The target is the endoribonuclease YbeY from Gammaproteobacteria.

Target sequence: MSLELDLDLQVATTAAGLPAHADFADWVAAAVAERRARCELTIRLVDADESQALNAQYRGVDRPTNVLSFPFELPPGVDSTDPVADYLGDLVICPEVVRREALEQGKQDAAHWAHMVVHGVLHLFDYDHITDEQAAEMEGLETTILSRLGFPPPYEDDPPTEDP

Starting nanobody (VHH) binder, numbered sequentially along the chain: QWQLVESGGGLVQAGGSLRLSCTASGFTLTIITMAWYRQTAGNEREWVAFIEGVFAIYYAKSVKGRFTISRDNAKNTVYLQMNSLKPEDTAVYYCATLALGDDGEYRWHWGQGTPVTVSS

A model of the two together, with the target as the first chain:
Amino acid sequence: MSLELDLDLQVATTAAGLPAHADFADWVAAAVAERRARCELTIRLVDADESQALNAQYRGVDRPTNVLSFPFELPPGVDSTDPVADYLGDLVICPEVVRREALEQGKQDAAHWAHMVVHGVLHLFDYDHITDEQAAEMEGLETTILSRLGFPPPYEDDPPTEDP
Amino acid sequence: QWQLVESGGGLVQAGGSLRLSCTASGFTLTIITMAWYRQTAGNEREWVAFIEGVFAIYYAKSVKGRFTISRDNAKNTVYLQMNSLKPEDTAVYYCATLALGDDGEYRWHWGQGTPVTVSS
Repeated sequence: MSLELDLDLQVATTAAGLPAHADFADWVAAAVAERRARCELTIRLVDADESQALNAQYRGVDRPTNVLSFPFELPPGVDSTDPVADYLGDLVICPEVVRREALEQGKQDAAHWAHMVVHGVLHLFDYDHITDEQAAEMEGLETTILSRLGFPPPYEDDPPTEDP
Repeated sequence: QWQLVESGGGLVQAGGSLRLSCTASGFTLTIITMAWYRQTAGNEREWVAFIEGVFAIYYAKSVKGRFTISRDNAKNTVYLQMNSLKPEDTAVYYCATLALGDDGEYRWHWGQGTPVTVSS
């Protein structure tokens, strides 16, 4: 059974050198893998001002960040077979932060972009179950998914307590 | 203390319109999802429409094309414009939100409901 993905990519930035819609679709599909037969997702690419505003508004942190994940939780009383259950949630990504982190960490742009997307998607899946103490399991899953996409392990040179 | 207050219910003839509103107050952070549910006599609550963040809007099949959900983030208010009303739309309408609780978990919160009666 192949994945049916509906990706809404919203480009709300003037930044150049962004990944193509197909790149985002490939990265999302890899992170979803066989967890779903159908998946809907919104990715919004934003400037630092919008990232900072959303981070402050929804997380209480007044600075821009690389990716914000807004999970969709199926509302009470909706049957899991309803098409609305296909919606996974939203990612808001700031290309300026992603690019700066790639330079600082010595990573290729494509590898860091893929990592941010995979990381964000896994957060959307983990919202319903969660304790924030599962970071090591999540990092292992990220590494496996990125390897299937042809990217190197994302955490080999990072501090062990890095959190999104 | 957080609060959800619905208003705008009442009696209307079939084919008519009503606009429901629900104002949220006292939440620590901005509410992620706002939704409308309804409950007919003797039945479980059923979802009608919801708006998730700023990006996604969903409708139950029975109301799609007749009802419109919208949100005013500055007022923390969600609206339900109900057009072409039918007797089958008679129910108590409840506002619901998904918001961050004191324990760090997202939880659904419910209003008290506003009754809507659609007469033949």

All structures and changes in binding reported here are computed predictions, not measurements.

## Mutant 1

The binder mutations are Thr30 to Asn in CDR1, and Glu52 to Tyr and Tyr58 to Arg in CDR2. The starting design, which serves as the parent sequence, has no reliable pose, so its contacts are unknown. Predicted binding is about flat against the parent, which is retained. Asn30 rests on target Tyr58, Tyr52 on target Phe72 and Tyr87, and Arg58 on target Val84, but these contacts bring no clear advantage.

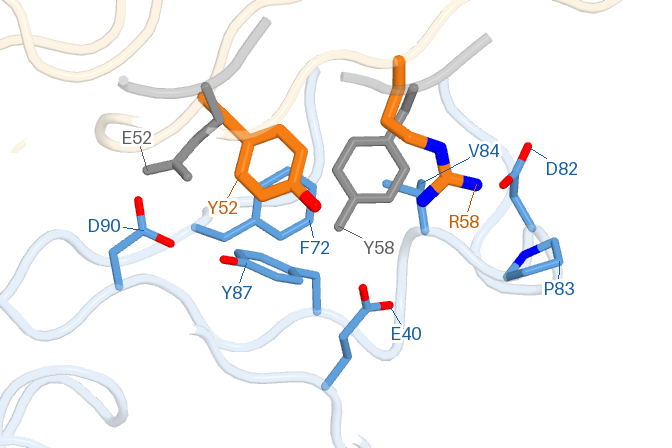
Glu52 to Tyr and Tyr58 to Arg, with old side chains in gray, new ones in orange, and target residues including Phe72, Val84 and Tyr87 in blue. These views use one predicted model apiece and draw its polar contacts as dashes; the text follows the consensus of the predictions, so the two can differ.

## Mutant 2

Applied to the binder, Ile31 to Trp in CDR1 and Leu98 to Arg in CDR3 are predicted to be detrimental to binding. The pair adds bulk and positive charge, but without a dependable pose neither can be blamed.

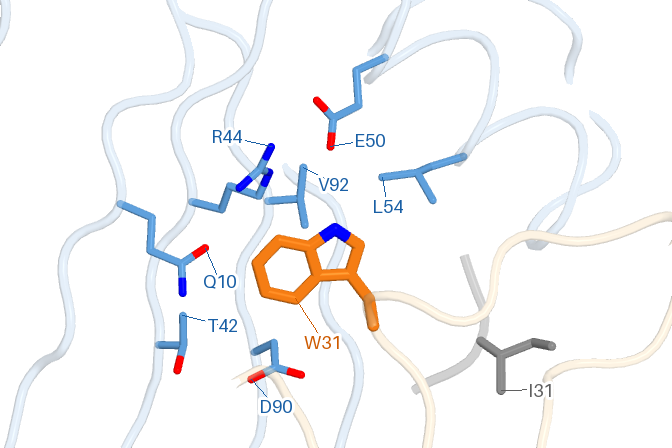
Ile31 to Trp, with the parent overlaid on the mutant pose, showing target Arg44, Glu50 and Leu54.

## Mutant 3

Phe50 to Met and Tyr58 to Arg in CDR2, with Tyr106 to Trp in CDR3, presumably leave the binder on par with the parent sequence in modelled binding. Its placement remains uncertain, and the mutations are not kept.

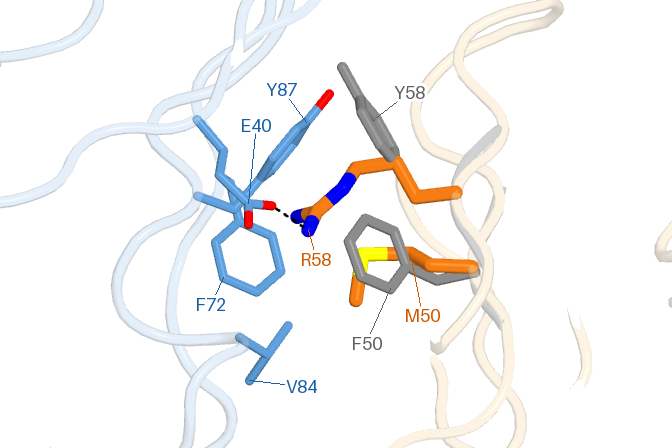
Tyr58 to Arg and Phe50 to Met, with the parent overlaid on the mutant pose, showing target Phe72, Val84 and Tyr87.

## Mutant 4

The binder receives Tyr58 to Leu in CDR2 and Tyr106 to His in CDR3. The predicted verdict is roughly neutral, and the parent stands. The two smaller side chains do not settle the pose.

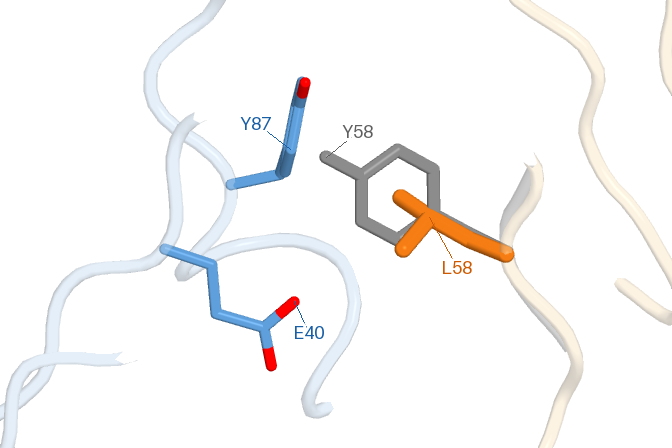
Tyr58 to Leu, with the parent overlaid on the mutant pose, showing target Glu40 and Tyr87.

## Mutant 5

With Phe55 to Ile in CDR2 and Trp108 to Asp in CDR3, predicted binding deteriorates relative to the parent sequence. Trading a large aromatic ring for a small acid may remove useful packing surface, though no reliable contacts support this inference.

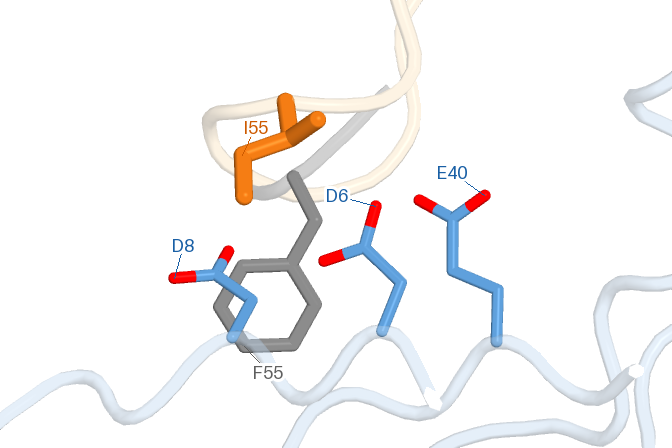
Phe55 to Ile, with the parent overlaid on the mutant pose, showing target Asp6, Asp8 and Glu40.

## Mutant 6

Phe50 to Asn in CDR2 and Leu98 to Ile in CDR3 bring predicted binding down from that of the parent sequence. The aromatic-to-polar change is chemically the larger, but the pose is unresolved and the cause stays open.

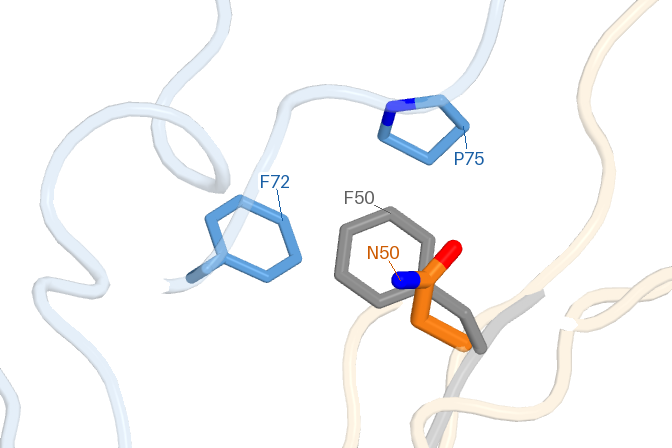
Phe50 to Asn, with the parent overlaid on the mutant pose, showing target Phe72 and Pro75.

## Mutant 7

Leu29 to Val in CDR1 and Phe55 to Ile in CDR2 are predicted to be about neutral for binding and are not carried forward. Both shrink a side chain while keeping it hydrophobic, and the binder still lacks a well-defined position.

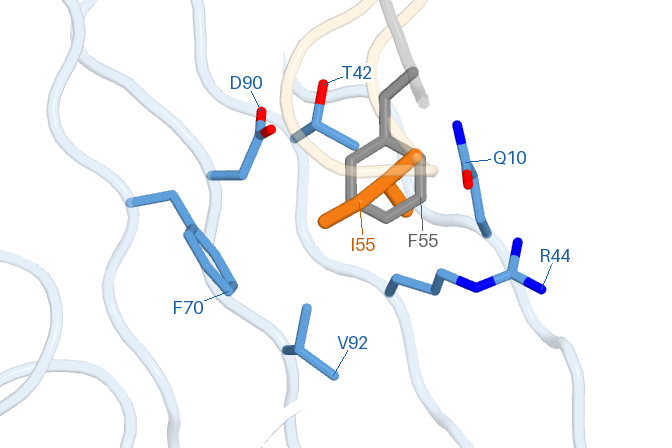
Phe55 to Ile, shown with target Thr42, Arg44, Phe70 and Asp90.

## Mutant 8

In terms of predicted binding, Ile31 to Phe in CDR1 and Leu98 to Tyr in CDR3 make the binder comparable to the parent sequence, which stays. Adding these aromatic rings yields no trustworthy pose.

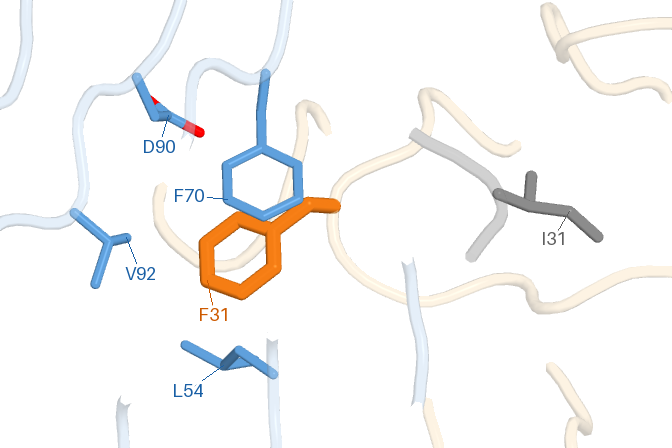
Ile31 to Phe, with the parent overlaid on the mutant pose, showing target Leu54, Phe70 and Val92.

## Mutant 9

Two CDR2 rings are exchanged through Phe50 to Trp and Phe55 to His. The computed verdict is a loss. One ring grows and the other becomes more polar, but the complex is too uncertain to show which matters.

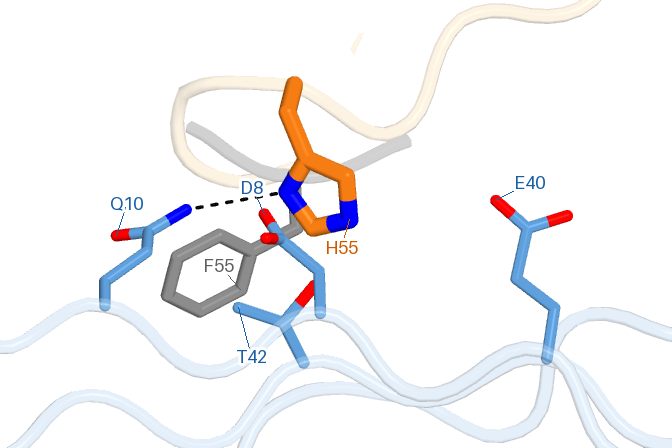
Phe55 to His, with the parent overlaid on the mutant pose, showing target Gln10, Glu40 and Thr42.

## Mutant 10

For Phe50 to Val in CDR2 and Tyr106 to Ile in CDR3, modelled binding weakens relative to the parent sequence, still the starting design. Lost aromatic surface is a possible reason, with no firm pose to confirm it.

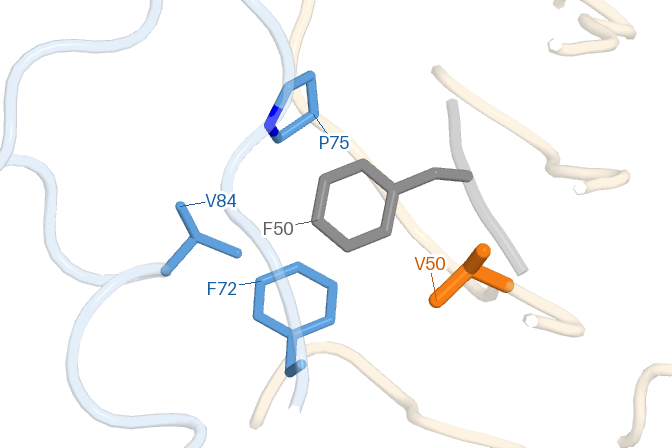
Phe50 to Val, shown with target Phe72, Pro75 and Val84.

## Mutant 11

This mutant carries Val54 to Pro and Tyr58 to Phe in CDR2, where the old residues have no assignable contacts. Predicted binding is up by a large margin, and it becomes the parent sequence.

The binder now has a defined pose, with Pro54 against target Phe70 and Phe58 against target Phe72, Val84 and Tyr87. Proline may stiffen the loop in a suitable shape, while removing the tyrosine hydroxyl may suit a largely nonpolar patch. The two contributions cannot be separated.

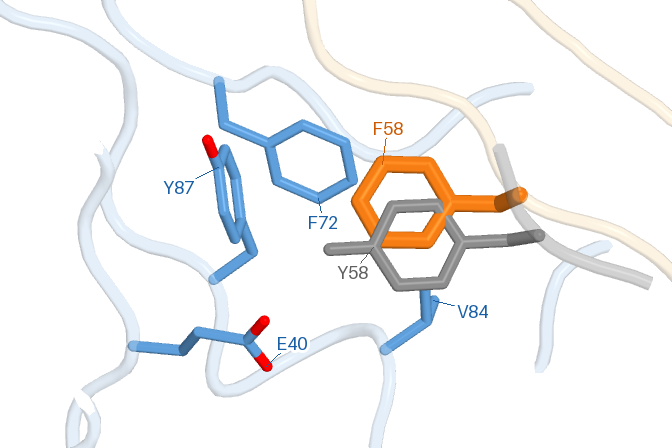
Tyr58 to Phe, shown with target Phe72, Val84 and Tyr87.

## Mutant 12

The mutations are Phe50 to Gly, Phe55 to Met and Ala56 to Val, all in CDR2. In the parent, Phe50 lies against target Phe72 and Pro75, Phe55 against the target strand residues Arg44, Asp90 and Val92, and Ala56 against target Tyr87. The combination is predicted to be highly detrimental to binding and is dropped.

The binder can no longer be placed reliably. Glycine removes the ring that met the target loop, a plausible cause, although either accompanying mutation could contribute.

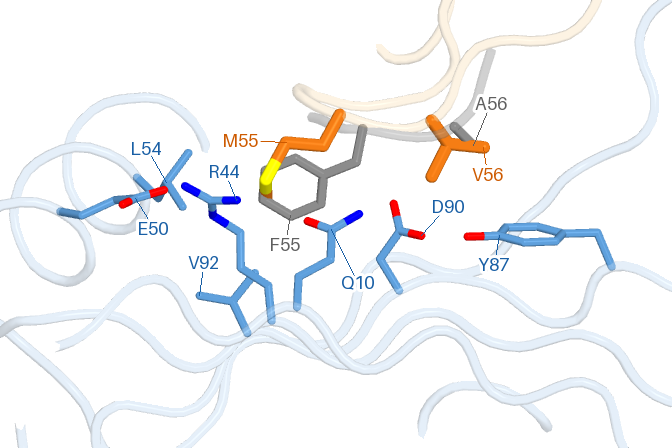
Phe55 to Met and Ala56 to Val, with the mutant overlaid on the parent pose, showing target Arg44, Tyr87, Asp90 and Val92.

## Mutant 13

Thr30 to Ala in CDR1 accompanies Glu52 to Thr in CDR2. Thr30 hydrogen-bonds to the backbone of target Gln57 and touches Gln57 and Tyr58 in a target helix, while Glu52 contacts target Phe72. The pair is expected to make the binder superior to the parent sequence, and both mutations are carried forward.

Ala30 keeps both packing partners and bonds to Gln57 backbone to backbone, so the threonine hydroxyl appears dispensable. Thr52 still meets Phe72. Binder Phe58 loses its contact with that ring, but target Glu73 gains packing from binder Leu98 and a hydrogen bond from binder Trp108. Removing a negative charge near this acidic loop residue may let CDR3 engage, though that mutation is not tested alone.

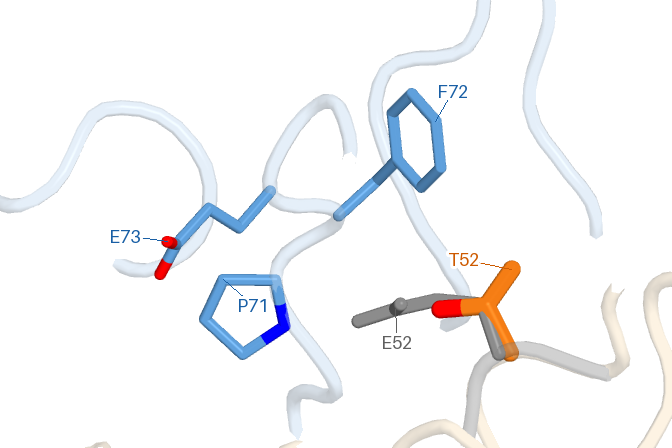
Glu52 to Thr, shown with target Pro71, Phe72 and Glu73.

## Mutant 14

Each CDR takes one mutation: Ile31 to Tyr, Phe50 to Thr and Tyr106 to Ile. Beforehand, Ile31 only grazes target Tyr58 and Tyr106 only grazes target Glu73, whereas Phe50 sits against target Phe72, Pro75 and Val84. The predicted verdict is a large loss, and the parent is retained.

The pose shifts. Tyr31 hydrogen-bonds to target Arg44 and Glu50 and touches target Leu54, Thr50 keeps only Pro75, and Ile106 has no stable partner. Binder Ala30 exchanges its packing on target Tyr58 for a backbone hydrogen bond, while binder Pro54 and Phe55 lose target Phe70 and Asp90, respectively. The new hydrogen bonds apparently cannot offset the lost CDR2 packing.

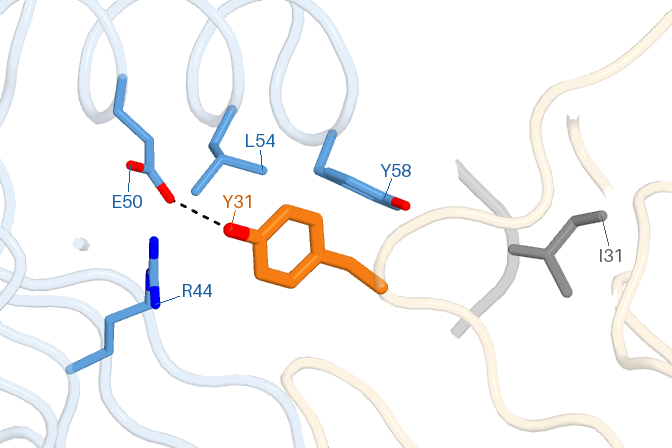
Ile31 to Tyr, with the parent overlaid on the mutant pose, showing target Arg44, Glu50, Leu54 and Tyr58.

## Mutant 15

Ala30 to Arg and Ile31 to Pro in CDR1 are combined with Phe55 to Ile in CDR2. Ala30 contacts target Gln57 and Tyr58, Ile31 brushes that same tyrosine, and Phe55 covers target Arg44, Asp90 and Val92. Relative to the parent sequence, predicted binding improves, and all three are kept.

Arg30 preserves the packing and backbone bond of alanine and adds a hydrogen bond to Gln57. Pro31 remains in marginal contact, so any effect may come through loop shape. Ile55 retains Arg44 and Asp90 and trades Val92 for target Thr42. The added bond and a stiffer CDR1 are plausible reasons. Phe55 to Ile also occurs in mutants 5 and 7, neither a gain, so its own value is unclear.

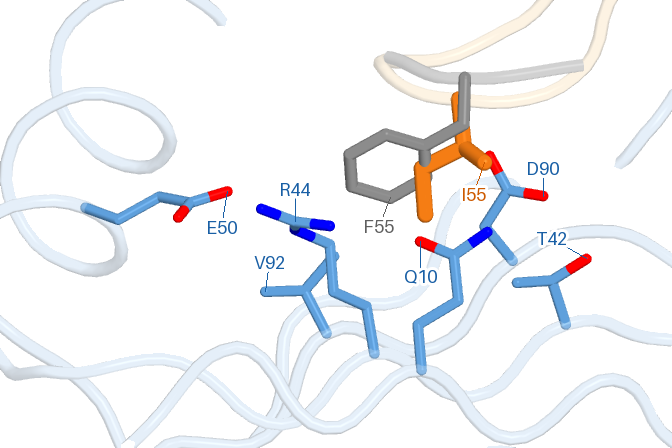
Phe55 to Ile, shown with target Thr42, Arg44, Asp90 and Val92.

## Mutant 16

Thr52 to Ser in CDR2 and Leu98 to Arg in CDR3 alter residues that touch target Phe72 and Glu73, respectively. Predicted binding is down against the parent sequence, and neither is kept.

Ser52 still contacts Phe72, and Arg98 both packs against Glu73 and forms a salt bridge with it. Binder Phe58 regains Phe72, but binder Trp108 loses its hydrogen bond to Glu73, and binder Leu29 leaves target Arg59. Arginine may compete with tryptophan for the same acid. Leu98 to Arg also accompanies the loss in mutant 2, although neither mutant isolates it.

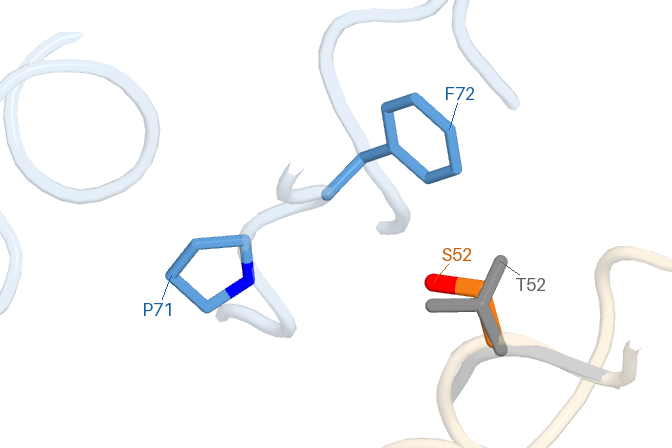
Thr52 to Ser, shown with target Pro71 and Phe72.

## Final design and target preferences

Mutant 15 ranks best overall, with predicted binding far better than that of the start and a confidently modelled interface. It carries Thr30 to Arg, Ile31 to Pro, Glu52 to Thr, Val54 to Pro, Phe55 to Ile and Tyr58 to Phe.

Final sequence: QWQLVESGGGLVQAGGSLRLSCTASGFTLRPITMAWYRQTAGNEREWVAFITGPIAIFYAKSVKGRFTISRDNAKNTVYLQMNSLKPEDTAVYYCATLALGDDGEYRWHWGQGTPVTVSS

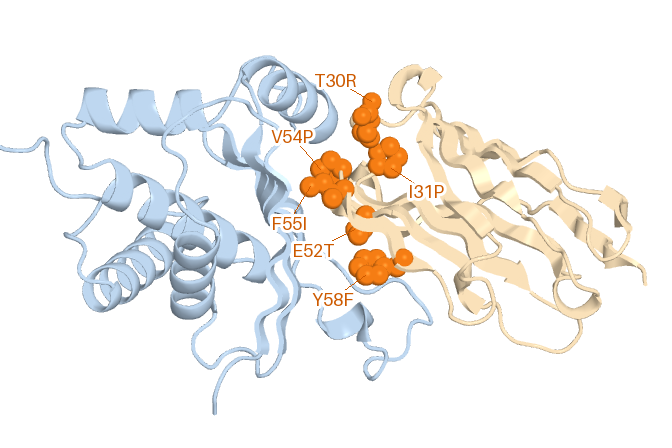
The final complex, with the target in pale blue, the binder in pale orange, and side chains that differ from the start as orange spheres.

The predictions favor a mostly nonpolar CDR2. Against the target loops, binder Phe50 meets Phe72 and Pro75, the small, uncharged binder Thr52 meets Phe72, binder Ala56 meets Tyr87, and binder Phe58 meets Val84 and Tyr87. Compact side chains suit the neighboring surface, with Pro54 on target Leu54 and Phe70, and Ile55 on target Thr42, Arg44 and Asp90.

The favored design also surrounds the target loop from Glu73 to Val78 with hydrophobic and aromatic residues. Binder Leu98 touches Glu73, while binder Trp108 hydrogen-bonds to it and lies on target Pro75 and Pro76. In the framework, Tyr37 and Trp110 contact target Pro76, the tyrosine also bonding to its backbone, and Trp47 covers target Val78. CDR1 holds the target helix from Gln57 to Arg59 through a hydrophobic Leu29 and a hydrogen-bonding Arg30.

The predictions disfavor combinations that replace binder Phe50 with a small or polar residue, put arginine at position 98, or exchange Trp108 for an acid. Because every mutant carries several mutations, each of these preferences is an inference. A new hydrogen bond or salt bridge appears most useful when the existing interface is preserved around it.